Student: The surface this nanobody covers is one face of a helix, with the strands and loops beside it, on the ribosomal processing cysteine protease Prp from Lactobacillaceae.

Target: MIQATFEHDDANRIVGFKLTGHADSGPYGSDIVCAAVSALSISTVNGLSTVASVTPIVVSKPDEGGFLSLRMPPVDDYIQERISQALLQSFENGLLDVEKQYSDYILIR

Starting nanobody: QVQLVESGGGLVQAGGSLRLSCTASGRTSNIIFRAWFRQAPGKEREFLATVHWASDNTYYMDSVKGRFTISRDKGKNTVYLQMDSLKPEDTAVYYCTALPFTLGWEQYWGQGTQVTVSS

A model of the two together, with the target as the first chain:
Amino acid sequence: MIQATFEHDDANRIVGFKLTGHADSGPYGSDIVCAAVSALSISTVNGLSTVASVTPIVVSKPDEGGFLSLRMPPVDDYIQERISQALLQSFENGLLDVEKQYSDYILIR
Amino acid sequence: QVQLVESGGGLVQAGGSLRLSCTASGRTSNIIFRAWFRQAPGKEREFLATVHWASDNTYYMDSVKGRFTISRDKGKNTVYLQMDSLKPEDTAVYYCTALPFTLGWEQYWGQGTQVTVSS
């Protein structure tokens, strides 16, 4: 099972997330969920830099059960902040939609 | 598969400078971030600086901002860490990393290079 945790600040902005899960996939549905989560997460991480011009702090340790951690730096520019939050909220909503279809394979907290 | 090789560590006096290099080889075309970490004896690994490979956007931790500079040479597949105004507390093993755009969140780590700053 993949677990996704989103961290929020006092203004309810997303300031980080952590993804953990099985490195070895089981049934076919498990493979689809792993692929979807990986693609969404890496695309979001890359988009923070290419679209929002914000460089996040990213750590990944695949040998420890599929681990990806992202922490946002301070974002002082209003436009960069809004773009960053749109990307991060779109990512969270995408994972919630995957959870709706594959609730045995992913949990959003 | 990516191999990362760090170089440039060594012994330097406080106030001195070192430049670390980290050259990537293998399947490097999909790398999106390169970064530097360090680990002092008895402490956890500490993130220092990162660069987005395509855009050259960077971020630095406050502890090294203004003293350390991360840079890239895309032609050599090399990331650098220029370390100026070195202090004894900068003594650590320094690691470079690469995060590719792949399924499964695979991040590569170099072997580490020792930096020792004498007072």

How do they meet?

Tutor: All structures and binding outcomes here are computed predictions, not measurements. Numbering runs sequentially along each chain, without an antibody scheme. The binder's CDR1 lies against the target helix near I42 and V45, CDR2 meets the target loop around T55, and CDR3 reaches between helix and strands.

Student: The first round is N57H with F101K. Binder N57, in CDR2, makes a backbone hydrogen bond to target T55, and F101, in CDR3, rests on target I42 and S43. Would ordering this give me a better binder?

Tutor: No, a roughly equivalent one is predicted, so the start remains the running best. H57 keeps the bond, adds another to the backbone of target S49 and touches S53. K101 still meets target I42, perhaps through its hydrocarbon stem.

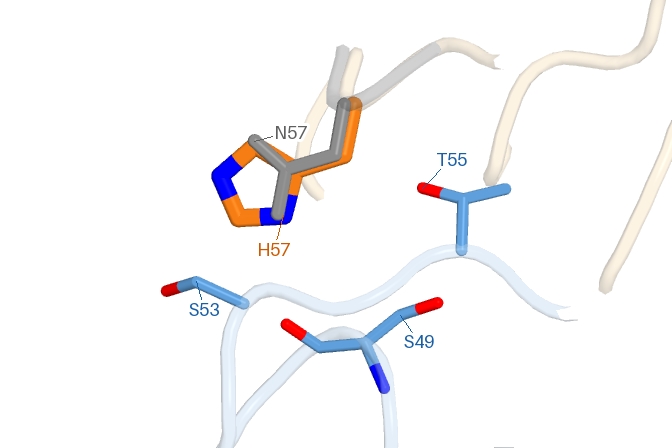
Binder mutation N57H beside target S49, S53 and T55, with the old side chain gray, the new one orange and target residues blue. Each close-up shows one of several predicted models, with close polar atoms joined by dashes; some don't hold up in repeat predictions, and the text doesn't count them.

Student: Next come I32T and N57D. Binder I32, in CDR1, touches target I42 and N46, while N57 bonds to target T55. Stronger, weaker or no change?

Tutor: Much weaker in the prediction, with no reliable placement on the target. Threonine may cover the helix less well, and aspartate may be costly to bury, but their effects can't be separated.

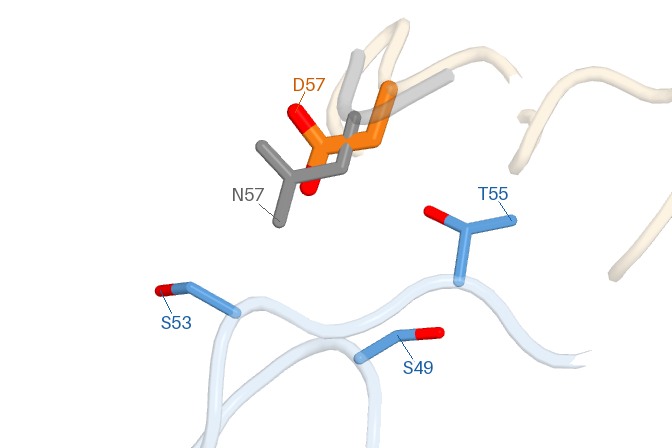
N57D near target S49, S53 and T55.

Student: Binder Y59, in CDR2, lies against target T55, I57, P73 and P74, and L99, in CDR3, against target V58. Does binding go down after Y59K and L99Y?

Tutor: Yes, predicted binding falls steeply, and the new contacts are uncertain. Lysine probably replaces a ring poorly on that largely nonpolar patch, and tyrosine may crowd the strand.

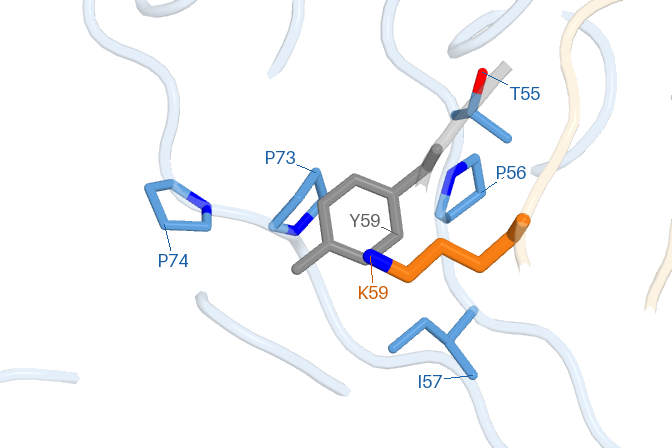
Y59K among target T55, P56, I57, P73 and P74.

Student: Y59H changes the same tyrosine, together with W105G. Binder W105, in CDR3, nestles among target L19, V37, S38, G66, F67 and L68, hydrogen bonding to S41 and, through its backbone, S60. Would this be a better binder?

Tutor: No, a far worse one is expected, with no dependable pose. Glycine would leave the space between helix and strands empty, and histidine offers less nonpolar surface than tyrosine.

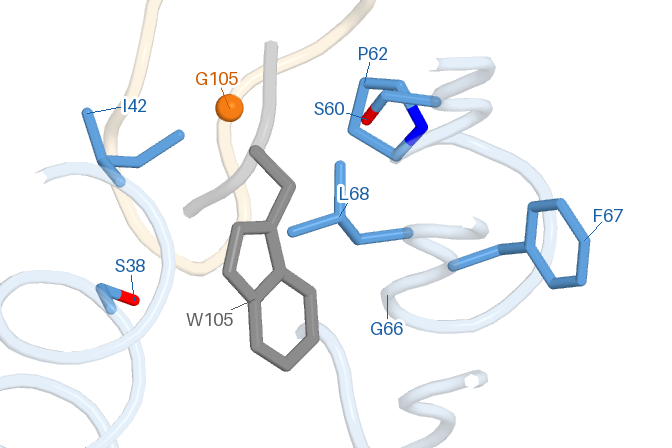
W105G laid onto the earlier pose, near target S38, I42, F67 and L68.

Student: How would you sort T50F with W105V: stronger, weaker or unchanged? Binder T50, in CDR2, only grazes target T55 and P56, and W105 fills that space by target L68.

Tutor: Far weaker, as modelled, and the binder finds no convincing position. Valine is hydrophobic but probably too short to replace tryptophan, while phenylalanine might crowd the target loop.

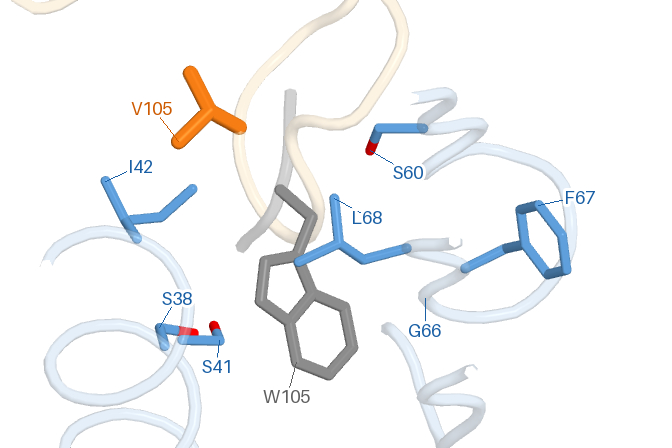
W105V superimposed on the earlier pose, with target S38, S41, F67 and L68.

Student: Binder N57 bonds to target T55, and L103, in CDR3, leans on target S38. Do N57T and L103G lower binding?

Tutor: Yes, computed binding goes down, with no trustworthy contacts to inspect. Glycine removes a side chain and may loosen CDR3, so threonine can't be judged from this pair.

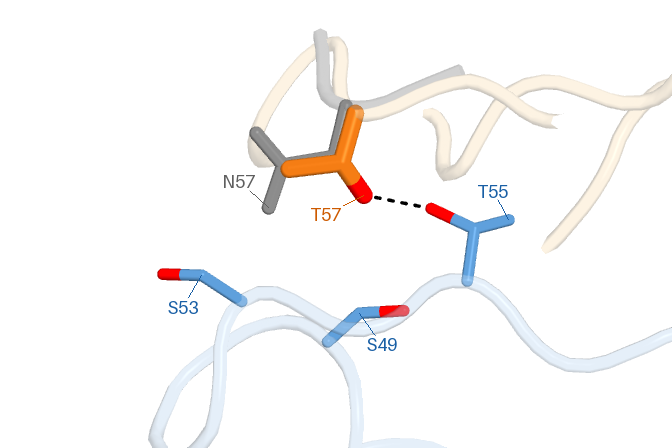
N57T beside target S49, S53 and T55.

Student: Would F33V with Y59I improve on what I have? Binder F33, in CDR1, covers target V45, T55 and P56, and Y59 reaches target P73 and P74.

Tutor: No, it is predicted to bind worse, and its pose is unresolved. Two flat rings become shorter, branched side chains, so hydrophobicity alone seems insufficient at one or both sites.

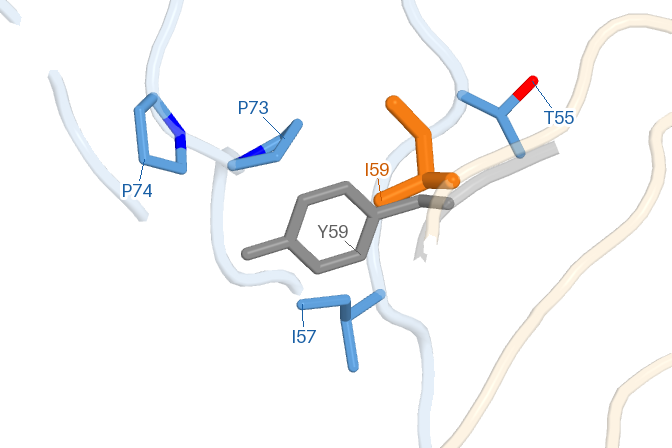
Y59I with target T55, I57, P73 and P74.

Student: In CDR3, binder L99 touches target V58, and Q107 rests on target S60 and bonds to its backbone. Are L99Q and Q107W a gain, a loss or neither?

Tutor: A predicted loss, without a clear bound arrangement. Glutamine puts a polar group by a nonpolar strand residue, and bulky tryptophan may not reproduce the bond to the backbone.

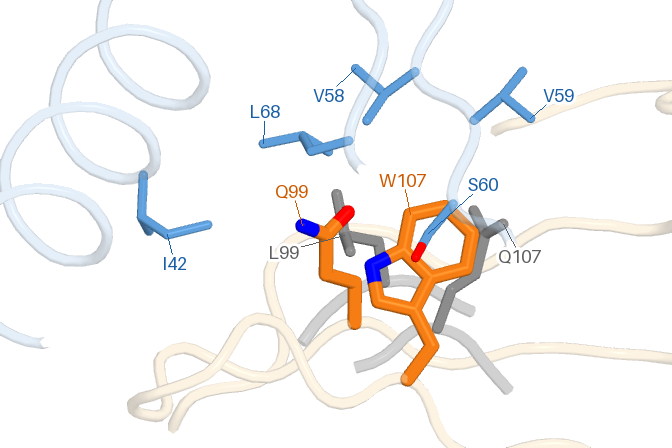
Q107W and L99Q near target V58, V59 and S60.

Student: Does binding drop with F33G and W105I? Binder F33 sits on target V45, T55 and P56, and W105 spans from target S41 to L68.

Tutor: Yes, sharply in the prediction, and no pose is credible. Removing both rings probably strips away much of the packing, and isoleucine's side chain cannot hydrogen bond to target S41.

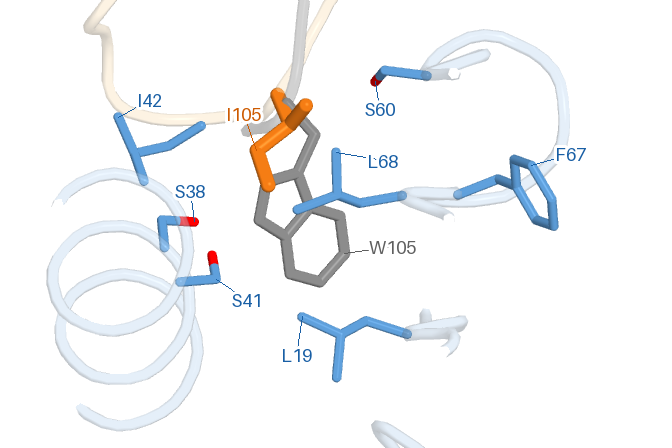
W105I overlaid on the earlier pose, among target L19, S41, F67 and L68.

Student: F33Q replaces that same phenylalanine by target P56, and D56G changes a CDR2 residue with no lasting target contact. Would ordering this get me a better binder?

Tutor: Yes, a better one is predicted, and it becomes the running best. Q33 hydrogen bonds to the backbone of target P56, although binder Y59 loses target T55 and binder F101 loses target S43. An amide may suit that exposed backbone, while glycine could ease the CDR2 turn. Either mutation could be responsible.

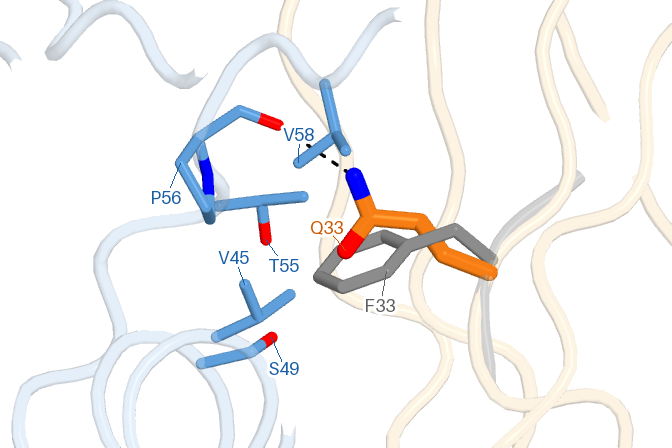
F33Q beside target V45, T55, P56 and V58.

Student: Building on that, sort Y59W with G104K: stronger, weaker or the same? Binder Y59 now touches target I57, P73 and P74, and the backbone of G104, in CDR3, bonds to target S38.

Tutor: Weaker, by the prediction. Both new residues keep those contacts and binder F101 regains target S43, but W105 loses its backbone bond to target S60. Replacing glycine may shift the neighboring tryptophan's backbone.

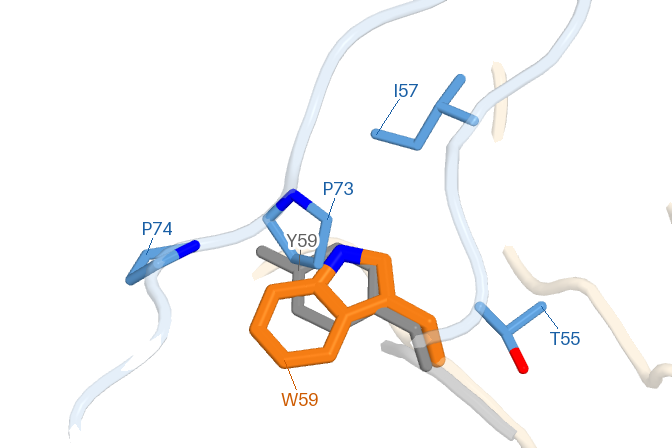
Y59W against target T55, I57, P73 and P74.

Student: Now Y59W, on that same patch, comes with T58A. Binder T58, in CDR2, just brushes target T55. Does binding go down?

Tutor: Yes, modelled binding declines. W59 keeps the patch, A58 has no steady contact, and F101 again picks up target S43. These contacts don't explain the loss. Two losses sharing Y59W cast suspicion on it, though neither isolates it.

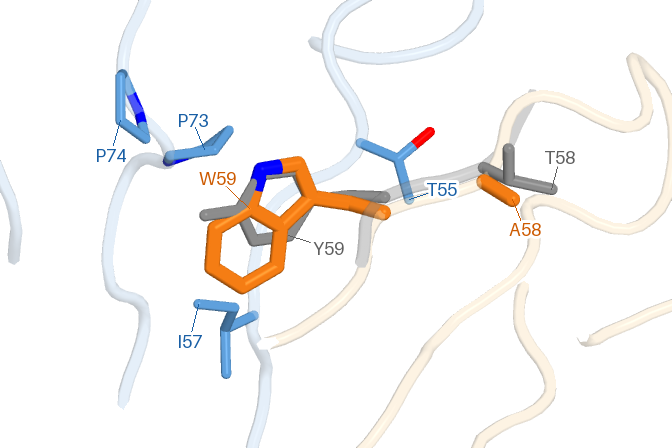
Y59W and T58A near target T55, I57, P73 and P74.

Student: Would Y59P with W105I serve me better? Binder Y59 covers target I57 and the two prolines, while W105 meets target L19, V37 and G66 through L68, bonding to S41 and S60.

Tutor: No, binding is expected to be far worse, and the placement is unreliable. Proline may distort the binder's strand, and isoleucine probably underfills the tryptophan's site.

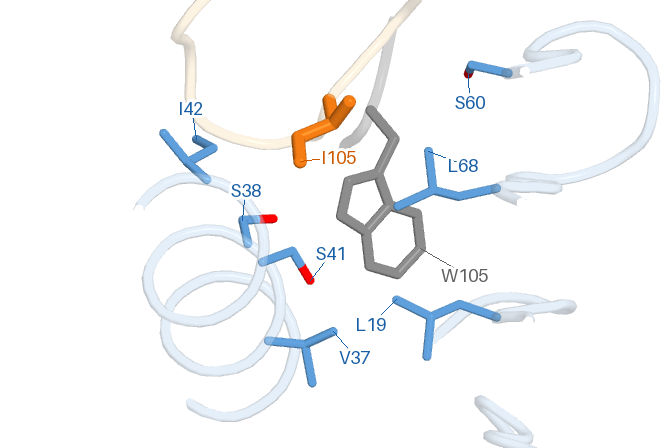
W105I among target L19, V37, S41 and L68.

Student: Binder Q33 bonds to the backbone of target P56, and N57 now bonds to target T55 and the backbone of S49. Is Q33F with N57T stronger, weaker or unchanged?

Tutor: Much weaker, as computed. F33 returns to target V45, T55 and P56, while binder T57 bonds to target T55 and Y59 touches it again. The bonds to target P56 and S49 disappear, as do position 57's backbone bond and one from binder Q107 to target V58. The regained packing apparently can't compensate.

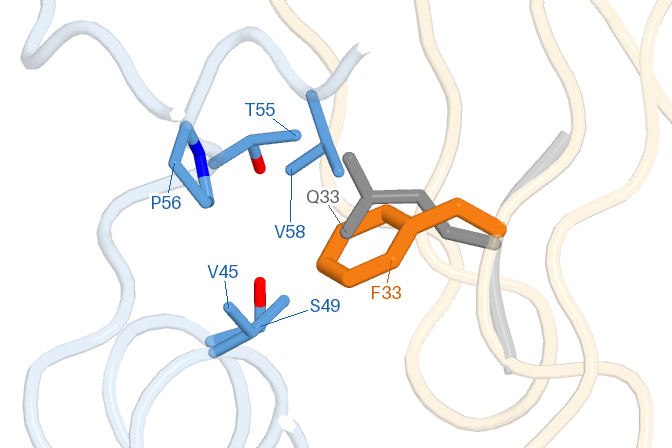
Q33F with target V45, T55, P56 and V58.

Student: N57T again replaces the asparagine bonded to target S49 and T55, this time with P100V. Binder P100, in CDR3, skims target I42. Does binding fall?

Tutor: No, predicted binding rises instead, making this the running best. T57 holds target T55 through both backbone and side chain. V100 has no steady contact, yet binder I32, F101 and W105 gain packing on target I42, S38 and S41, respectively. Framework F37 loses target V59, and W105 loses target L19 and V37. Removing proline may let CDR3 settle toward the helix. N57T also appeared in two losing pairs, so any benefit from it seems to depend on context.

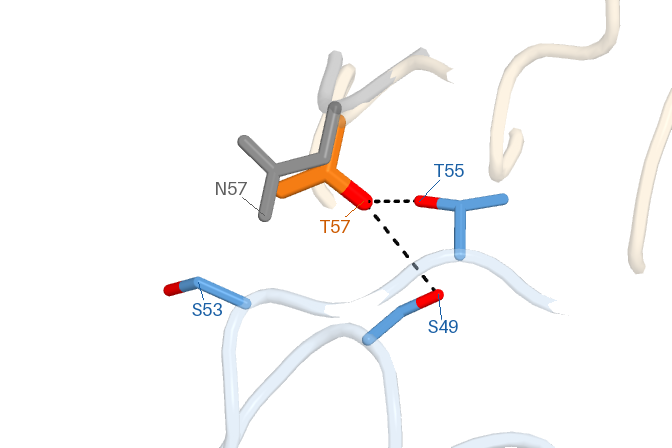
N57T next to target S49, S53 and T55.

Student: From there, would H52S with Y59R give a better binder? Binder H52, in CDR2, bonds to target N46 and rests on S49, and Y59 still covers target I57, P73 and P74.

Tutor: No, a far worse one is predicted, with no settled pose. Serine is probably too short to reach target N46, and arginine brings charge to a nonpolar patch.

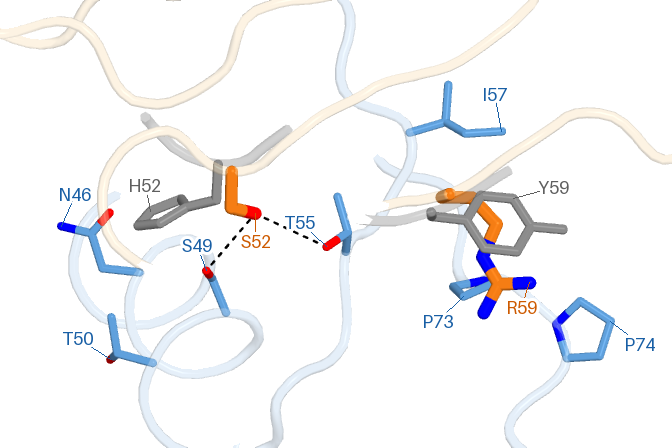
Y59R and H52S with target N46, S49, I57, P73 and P74.

Student: Binder I32 touches target I42, and binder T57 bonds to target T55. Where do I32Y and T57L belong: stronger, weaker or no change?

Tutor: Far weaker in the model, leaving the contacts undetermined. Tyrosine may be too large against the helix, and leucine lacks threonine's hydrogen-bonding hydroxyl.

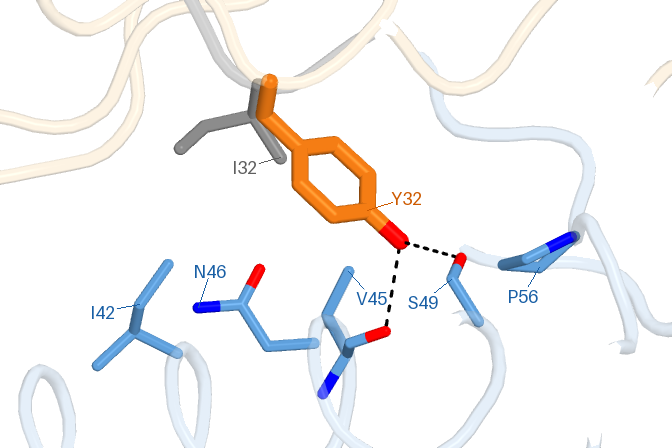
I32Y near target I42, V45 and N46.

Student: In CDR2, binder A54 has no stable target contact, and binder S55 lightly touches target S49 and T50. Does binding go down with A54K and S55A?

Tutor: No, it is predicted to go up, and both are carried forward. A55 packs against target S49 and T50, and binder T58 gains a backbone bond to target T55. A methyl group may fit the helix better than a hydroxyl that must shed water. K54 makes no steady contact, but could contribute indirectly.

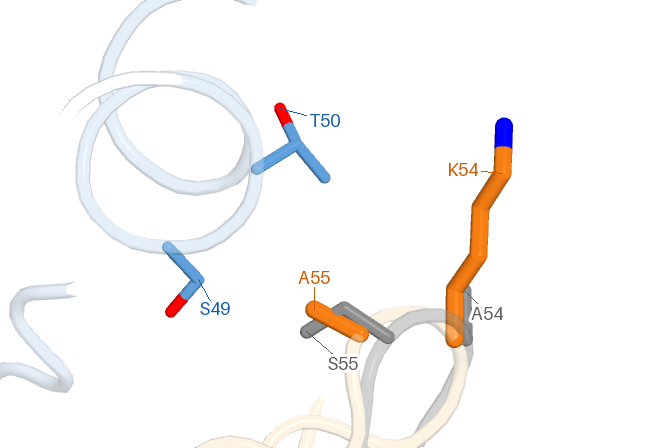
S55A and A54K beside target S49 and T50.

Student: Would ordering I32V with T102S be an improvement? Binder I32 rests on target I42, and T102, in CDR3, has no consistent contact.

Tutor: No, predicted binding is about equal, so the running best stands. V32 only grazes target I42, V45 and N46, and S102 still lacks a steady partner. Modest trimming seems tolerated here.

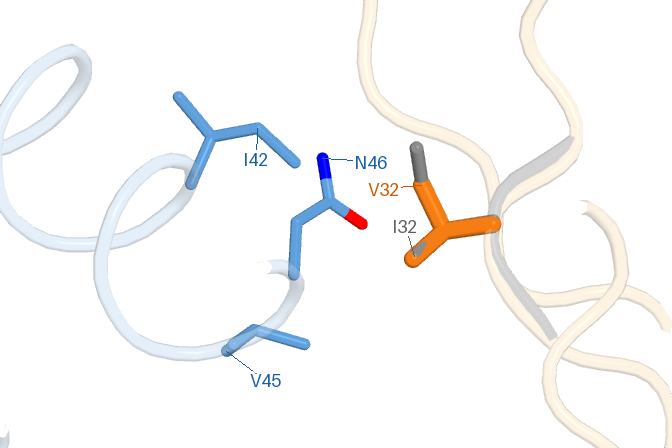
I32V facing target I42, V45 and N46.

Student: Which design is best overall?

Tutor: The one carrying F33Q, A54K, S55A, D56G, N57T and P100V. It is predicted to bind far better than the start, with a confidently modelled interface.

Final nanobody: QVQLVESGGGLVQAGGSLRLSCTASGRTSNIIQRAWFRQAPGKEREFLATVHWKAGTTYYMDSVKGRFTISRDKGKNTVYLQMDSLKPEDTAVYYCTALVFTLGWEQYWGQGTQVTVSS

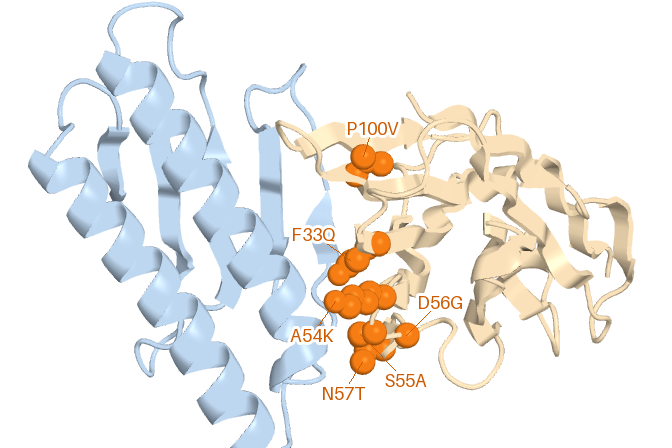
The whole final complex, with the target pale blue, the binder pale orange and side chains that differ from the start as orange spheres.

Student: What does this target want from a binder?

Tutor: The predictions favor two aromatic anchors. Binder W105 bonds to target S41 and packs among I42, V45, F67 and L68, while binder Y59 covers target I57, P73 and P74. Every pair that replaced either fared worse, though neither was changed alone. Nonpolar support comes from binder I32 and F101 on target I42, framework F47 on target I57, and binder L99 on target V58.

Around these, they favor neutral hydrogen-bonding groups: binder Q33 and Q107 to the backbone of target P56 and S60, binder H52 to target N46, and binder T57 to target S49 and T55, with the backbone of binder T58 also holding T55. A small alanine at binder position 55 appears to suit the helix.

They argue against shrinking W105, against charge, extra bulk or loss of the ring at position 59, and against assuming that more hydrophobic contact will make up for lost hydrogen bonds to the target's backbone.